A minibinder for the GTP pyrophosphokinase Rsh

The target is the GTP pyrophosphokinase Rsh from Bacilli, possibly a single domain of it. Its site is a mostly helical surface that mixes hydrophobic, polar and charged side chains.

Target sequence: MYEKAVQIAREAHRGQKRKITGEKYFSHPLNVARILREANMPEYVIVAGILHDAVEDTDLTNADIEREFGKEVARLVAAHTEDKSLSWENRKSHTIQTVKTGDLDVKALIVADKLDNLTSIKYALSSEGERAWTYFKRGYKEQKWYYSSVASVMYEGISKDTAPLFFAQYDRLVRTVFRK

Starting binder, 74 residues: GKENLSGGERRAIARRIAELQVEARPLYKEYDALIAEADASQSDEEIFRVFEEANAVVQKAFVLTDEEFDLEDL

A model of the two together, with the target as the first chain:
């Protein structure tokens, strides 16, 4: 299951690059999978981590994901997938609500994704200072709102004692990146 | 909150900030090298191993950067 997901996702993302760092895009899905694996999440969650942007950013459909990986992987990928016809603010508001109301698997997937993205932002800030915010059409205030909102709702409906330890890591990272 | 610091305290803080920056620099350079290694790799298993190492390195660097930022807020 995992090896098949990596092969499919790598082919689907071929030639893409991350906005912030210029690194190969596929490093991000692999790093999300690493975070989830280190947290001992079930394999279907780790597979969803590999595939989390596949429907959004490639020709793969959610029906393709369900056929190849089953309903739970497809459900998790769909929960992460944004509607690109919406404004930036509406897409992020929808994601915040999904984290708030989602089960542990949905929360873990989205928080792991945001943890990797925020790690890249902190690295850029450490090397370039405040100039790093020029990589985004939406600047510091909007990014702070988004990442902090995810942190504020990620424990809703679950016990902090049962949440993956990387949730606390994510919360700390939000606080050090968005100090004001 | 911000506290009223003596001139000696301000100089000690500035020295510690400089030390943290010097300590962190090789870790960030190592992280850059590991990311470049992953970008060059054709092997998924090698990429996973390199990313595990890259994360460990950057987390060490972040500890130093967090201490630096805390001192800068004084």
């Amino acid at each position: 299951m995992y090896e098949k997901a990596v092969q499919i996702a790598r082919e689907a993302h071929r030639g893409q690059k991350r906005k912030i760092t210029g690194e190969k895009y596929f490093s991000h899905p692999l790093n999300v999978a690493r975070i989830l694996r280190e947290a001992n999440m079930p394999e279907y969650v780790i597979v969803a981590g590999i595939l989390h942007d596949a429907v959004e950013d490639t020709d793969l459909t959610n029906a393709d994901i369900e056929r190849e990986f089953g309903k739970e992987v497809a459900r998790l990928v769909a929960a992460h997938t944004e509607d690109k016809s919406l404004s930036w603010e509406n897409r992020k508001s929808h994601t915040i609500q999904t984290v708030k109301t989602g089960d542990l698997d949905v929360k873990a997937l989205i928080v792991a994704d945001k943890l990797d993205n925020l790690t890249s932002i902190k690295y850029a800030l450490s090397s370039e200072g405040e100039r790093a915010w020029t990589y985004f059409k939406r600047g510091y205030k909007e990014q702070k709102w988004y990442y902090s909102s995810v942190a504020s709702v990620m424990y809703e409906g679950i016990s902090k004692d049962t949440a993956p330890l990387f949730f606390a890591q994510y919360d700390r990272l939000v606080r050090t990146v968005f100090r004001k | 909150g911000k506290e009223n610091l003596s001139g000696g305290e301000r100089r000690a803080i500035a020295r510690r900030i400089a030390e943290l920056q010097v300590e962190a620099r090789p870790l960030y350079k190592e992280y850059d090298a590991l990311i470049a290694e992953a970008d060059a790799s054709q092997s998924d298993e090698e990429i996973f191993r390199v990313f595990e190492e890259a994360n460990a390195v950057v987390q060490k660097a972040f500890v130093l950067t967090d201490e630096e930022f805390d001192l800068e807020d004084l």

All structures and outcomes here are computed, not measured. Each step alters the baseline, the best design so far, beginning with a binder that cannot be placed reliably on the target.

1. With Phe51→Leu installed, the design is predicted to be a far superior binder. It now takes a definite pose, with Leu51, on its second helix, against target Leu30 and Asn31. The smaller hydrophobic side chain probably lets the helix settle where a rigid ring fits awkwardly. This becomes the baseline.

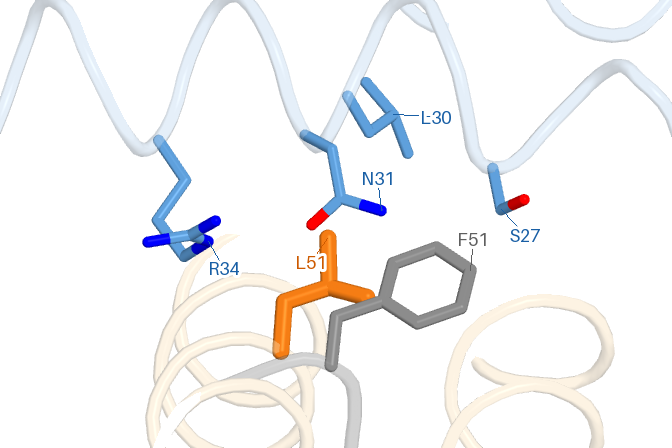
Phe51→Leu beside target Ser27, Leu30, Asn31 and Arg34, with the old side chain gray, the new one orange and target residues blue. Each close-up shows one of several predicted models, with close polar atoms joined by dashes; only those that persist from model to model count as bonds in the text.

2. If Ala36→Asp + Asp39→Asn + Ser41→Thr is made, the binder is expected to bind worse. On its first helix, position 36 makes no lasting contact either way, while position 39 trades a salt bridge with target Lys24 and a backbone hydrogen bond to target Arg10 for simple packing on Lys24. Binder loop residue 41 keeps its backbone bond to Arg10. The losses at 39 are a plausible cause, though not isolated. The baseline stays.

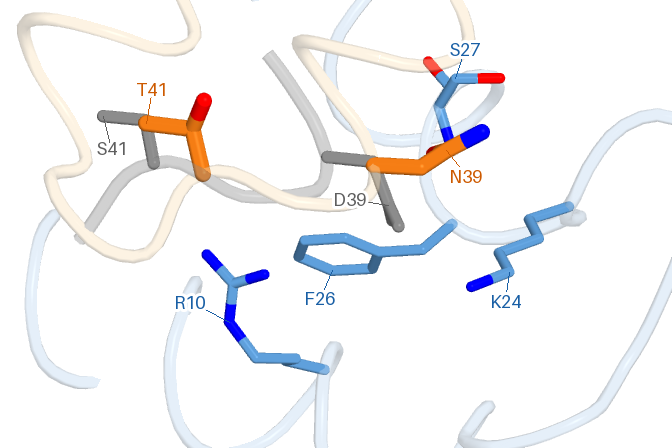
Asp39→Asn + Ser41→Thr near target Arg10, Lys24, Phe26 and Ser27.

3. In the model, Glu52→Ser renders the binder stickier toward the target. The second-helix glutamate rests on target Arg34 but lies close to the like charge of target Glu38. Serine hydrogen-bonds to Glu38 instead, apparently turning repulsion into attraction. The change is kept.

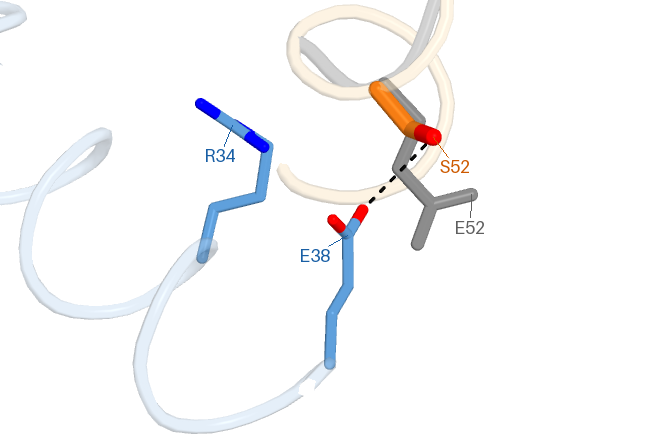
Glu52→Ser with target Arg34 and Glu38.

4. If Phe48→Pro + Asp66→Asn + Asp73→Asn is engineered into the second helix, the target is predicted to find the binder a far looser partner. Phe48 lies against target Tyr2, Ala33, Arg34 and Arg37, whereas proline, which can also distort a helix, only grazes Tyr2 and Arg37. Binder Asn66 replaces a salt bridge to target Lys122 with a hydrogen bond, and Asn73 loses the bridge to target Arg179. The pose shifts, and no single change can be blamed. None is kept.

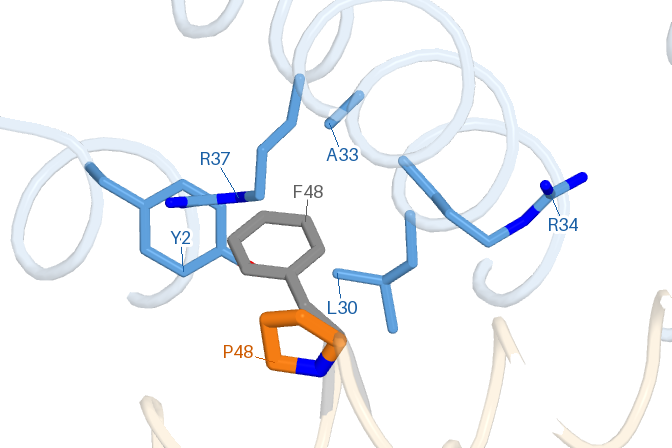
Phe48→Pro among target Tyr2, Leu30, Ala33, Arg34 and Arg37.

5. Phe62→Tyr is predicted to strongly disfavor complex formation. The second-helix phenylalanine sits against target Thr119 and Lys122, but with tyrosine the binder no longer docks convincingly. The added hydroxyl may lack room or a hydrogen-bond partner. Phe62 stays.

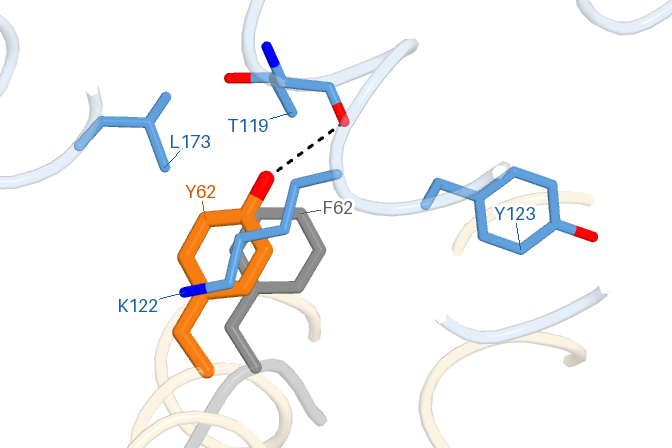
Phe62→Tyr near target Thr119, Lys122, Tyr123 and Leu173.

6. With Ile47→Ala installed, the design is expected to be a roughly equivalent binder. The shortened second-helix side chain hardly reaches target Leu30, but binder Phe48 now meets that leucine, perhaps compensating. Other contacts come and go, and the baseline stands.

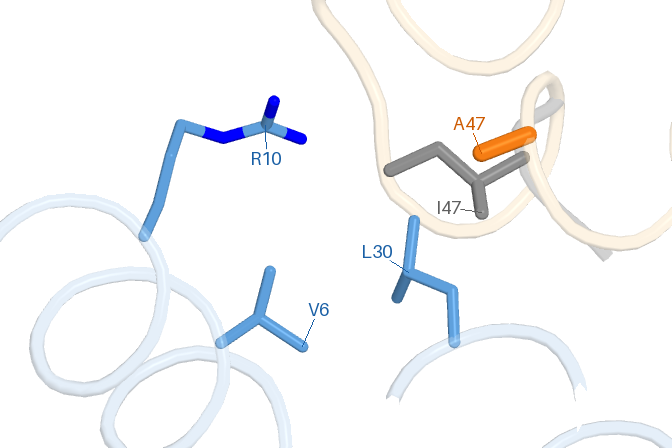
Ile47→Ala with target Val6, Arg10 and Leu30.

7. If Asp39→Tyr + Leu51→Thr + Phe69→Glu is made, the binder is predicted to bind far worse. Tyr39 adds packing on target Lys24 and Phe26, and Glu69 forms a salt bridge with target Arg179 while leaving target Leu125. Thr51 loses target Leu30 and Asn31, and binder Phe48 loses target Tyr2 and Ala33. Poorer hydrophobic packing plausibly outweighs the gains, though the effects cannot be separated. All three are dropped.

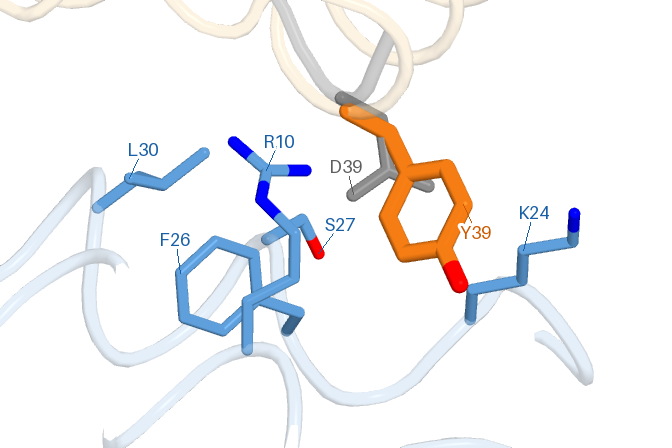
Asp39→Tyr beside target Arg10, Lys24, Phe26, Ser27 and Leu30.

8. As modelled, Tyr28→Met + Asp44→Val + Ala61→Leu makes the binder stickier. First-helix Met28 keeps contact with target Tyr123, adds a backbone hydrogen bond to it and reaches target Ser127. On the second helix, Val44 still rests on target Tyr2 and Val6 without placing a negative charge beside target Glu3. Leu61 meets target Tyr123 and Ser126, where alanine has no steady contact. Fuller packing and less repulsion may both contribute, and all three enter the baseline.

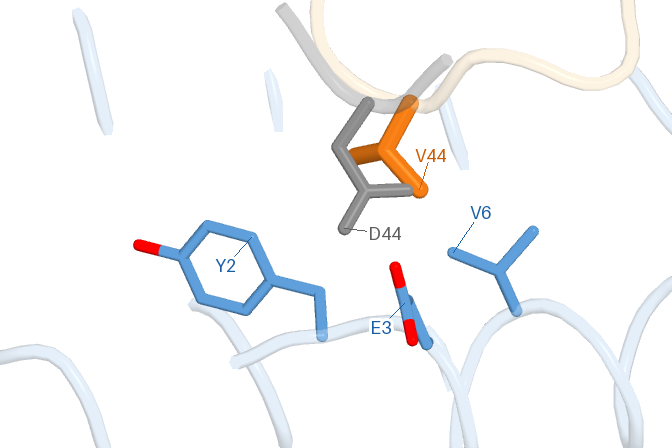
Asp44→Val with target Tyr2, Glu3 and Val6.

9. If Glu45→Lys is introduced, the target is expected to find the binder an essentially unchanged partner. The second-helix glutamate forms a salt bridge with target Arg37, while lysine finds no lasting contact, so that bridge seems to add little. The baseline keeps Glu45.

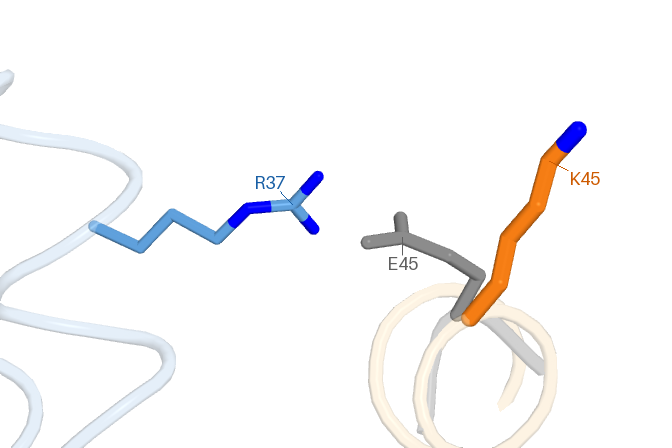
Glu45→Lys near target Arg37.

10. After Asp32→Ala + Val44→Ala + Leu51→Phe, predicted binding deteriorates sharply. First-helix position 32 loses its hydrogen bond to target Tyr123, and position 44 moves from target Tyr2 and Val6 to Glu3. Phe51 keeps target Leu30 but exchanges Asn31 for Ala33 and Arg34. The whole pose shifts, taking binder Tyr31 off target Tyr123, and any of the changes could contribute. The baseline is retained.

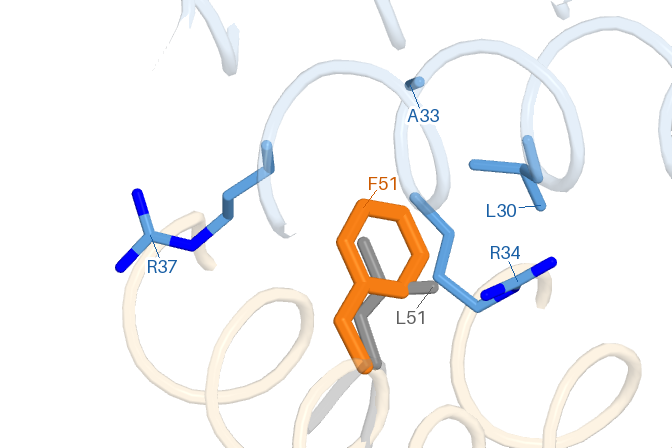
Leu51→Phe near target Leu30, Ala33, Arg34 and Arg37, with the old binder laid onto the new pose.

11. Asp32→Asn likely leaves complex formation about the same, by prediction. Both side chains hydrogen-bond to target Tyr123, suggesting that this contact needs no charge. Asp32 stays.

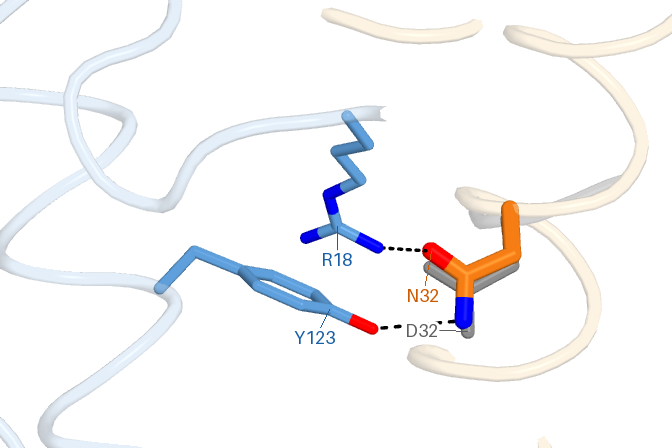
Asp32→Asn with target Arg18 and Tyr123.

12. With Gln42→Trp installed, the design is computed to be a comparable binder. Either loop residue merely brushes target Arg10, so the large ring apparently finds nothing to fill. The change is not kept.

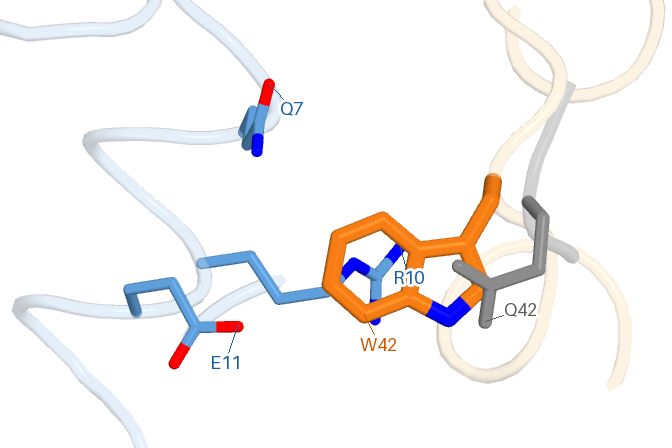
Gln42→Trp near target Gln7, Arg10 and Glu11.

13. If Gln42→Asp is made, the binder is expected to bind about equally well. Despite their opposite charges, aspartate forms no steady pair with target Arg10, again suggesting a peripheral position. Gln42 remains.

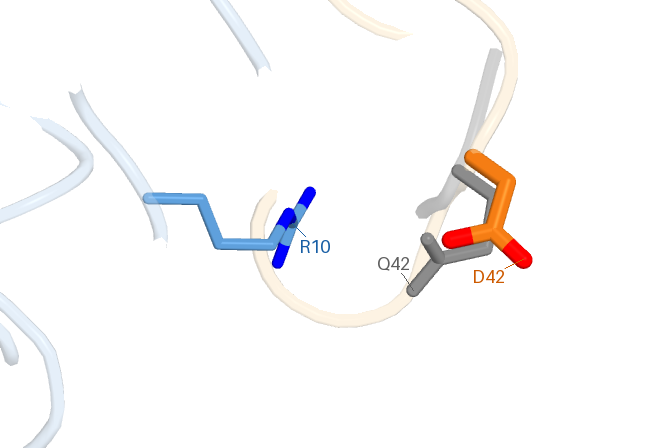
Gln42→Asp beside target Arg10.

14. In the model, Asp32→Ala renders the binder less sticky. Alanine loses the hydrogen bond to target Tyr123 and only skims target Glu23. As in step 10, the pose shifts: binder Met28 loses its backbone bond to Tyr123, and binder Tyr31 turns to target Asn31 and Arg34. Since asparagine is tolerated, the hydrogen bond at 32 probably holds the first helix in place. The larger drop in step 10 suggests further harm from its other changes. The baseline stays.

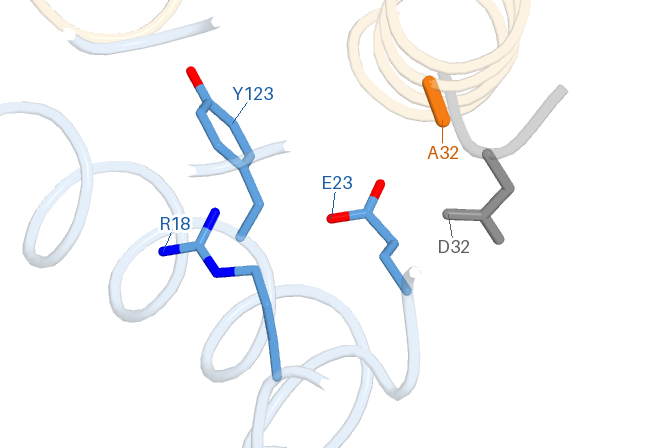
Asp32→Ala with target Arg18, Glu23 and Tyr123.

15. If Met28→Gln + Ser52→Asp + Phe62→Gln is built in, the target is predicted to find the binder a far looser partner. Gln28 touches target Tyr123 without the backbone bond, and Asp52 leaves target Glu38 for a salt bridge with target Arg37. Position 62 abandons target Thr119, Lys122 and Tyr123 for Gln169, and the pose shifts. Losing the ring may matter, given step 5, but its share is unknown. None is kept.

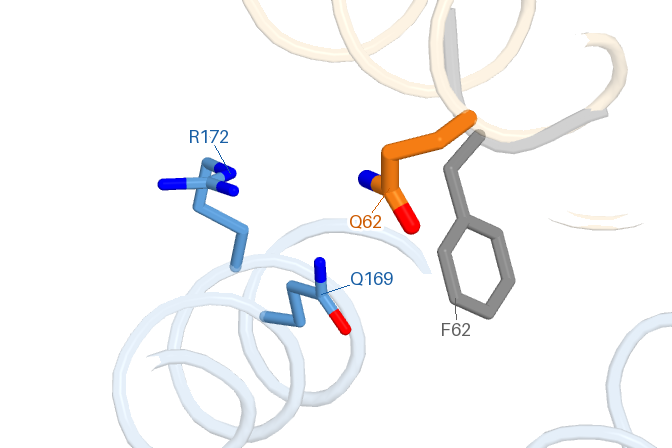
Phe62→Gln near target Gln169 and Arg172, with the old binder laid onto the new pose.

16. After Ala38→Gln + Ser52→Pro + Phe69→Gln, computed binding deteriorates. First-helix Gln38 gains packing on target Ser27 and Leu30, and Gln69 still rests on target Arg179. Pro52 loses the hydrogen bond to target Glu38 and may strain the second helix, where binder Glu45, Ile47 and Phe48 each lose a contact. The baseline stands.

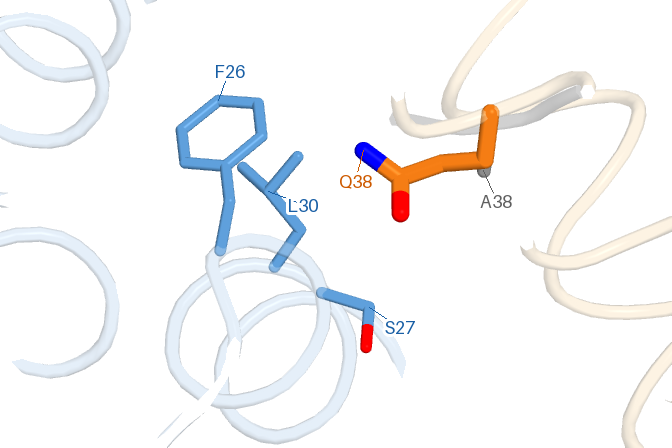
Ala38→Gln with target Phe26, Ser27 and Leu30.

The best design overall comes from step 8. It carries Tyr28→Met + Asp44→Val + Phe51→Leu + Glu52→Ser + Ala61→Leu, has a confidently modelled interface and is predicted to bind far better than the start.

Final binder: GKENLSGGERRAIARRIAELQVEARPLMKEYDALIAEADASQSVEEIFRVLSEANAVVQKLFVLTDEEFDLEDL

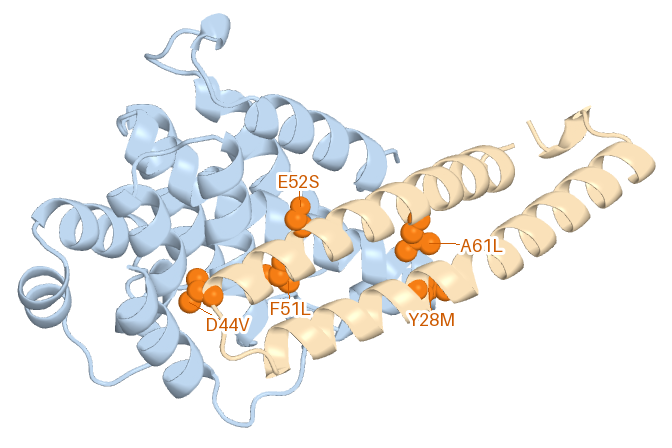
The final complex, with the target pale blue, the binder pale orange and side chains that differ from the start as orange spheres.

The predictions favor a second helix that spans two patches on the target. Around target Leu30, they favor leucine over phenylalanine at binder position 51, alongside the broadly packed Phe48. Around target Lys122 and Tyr123, they favor phenylalanine at binder position 62, where even tyrosine is costly, and a hydrogen-bonding aspartate or asparagine at first-helix position 32. Binder position 52 does best with a small, neutral serine facing target Glu38.

Hydrophobic Met28, Val44 and Leu61 on the binder are supported as a group. Binder Asp66 and Asp73 pair with target Lys122 and Arg179, though neither is tested alone, while binder positions 42, 45 and 47 tolerate the changes tried. The predictions argue against alanine at 32, acidic side chains beside target glutamates and, from combined changes only, proline in the second helix or polar replacements for Leu51.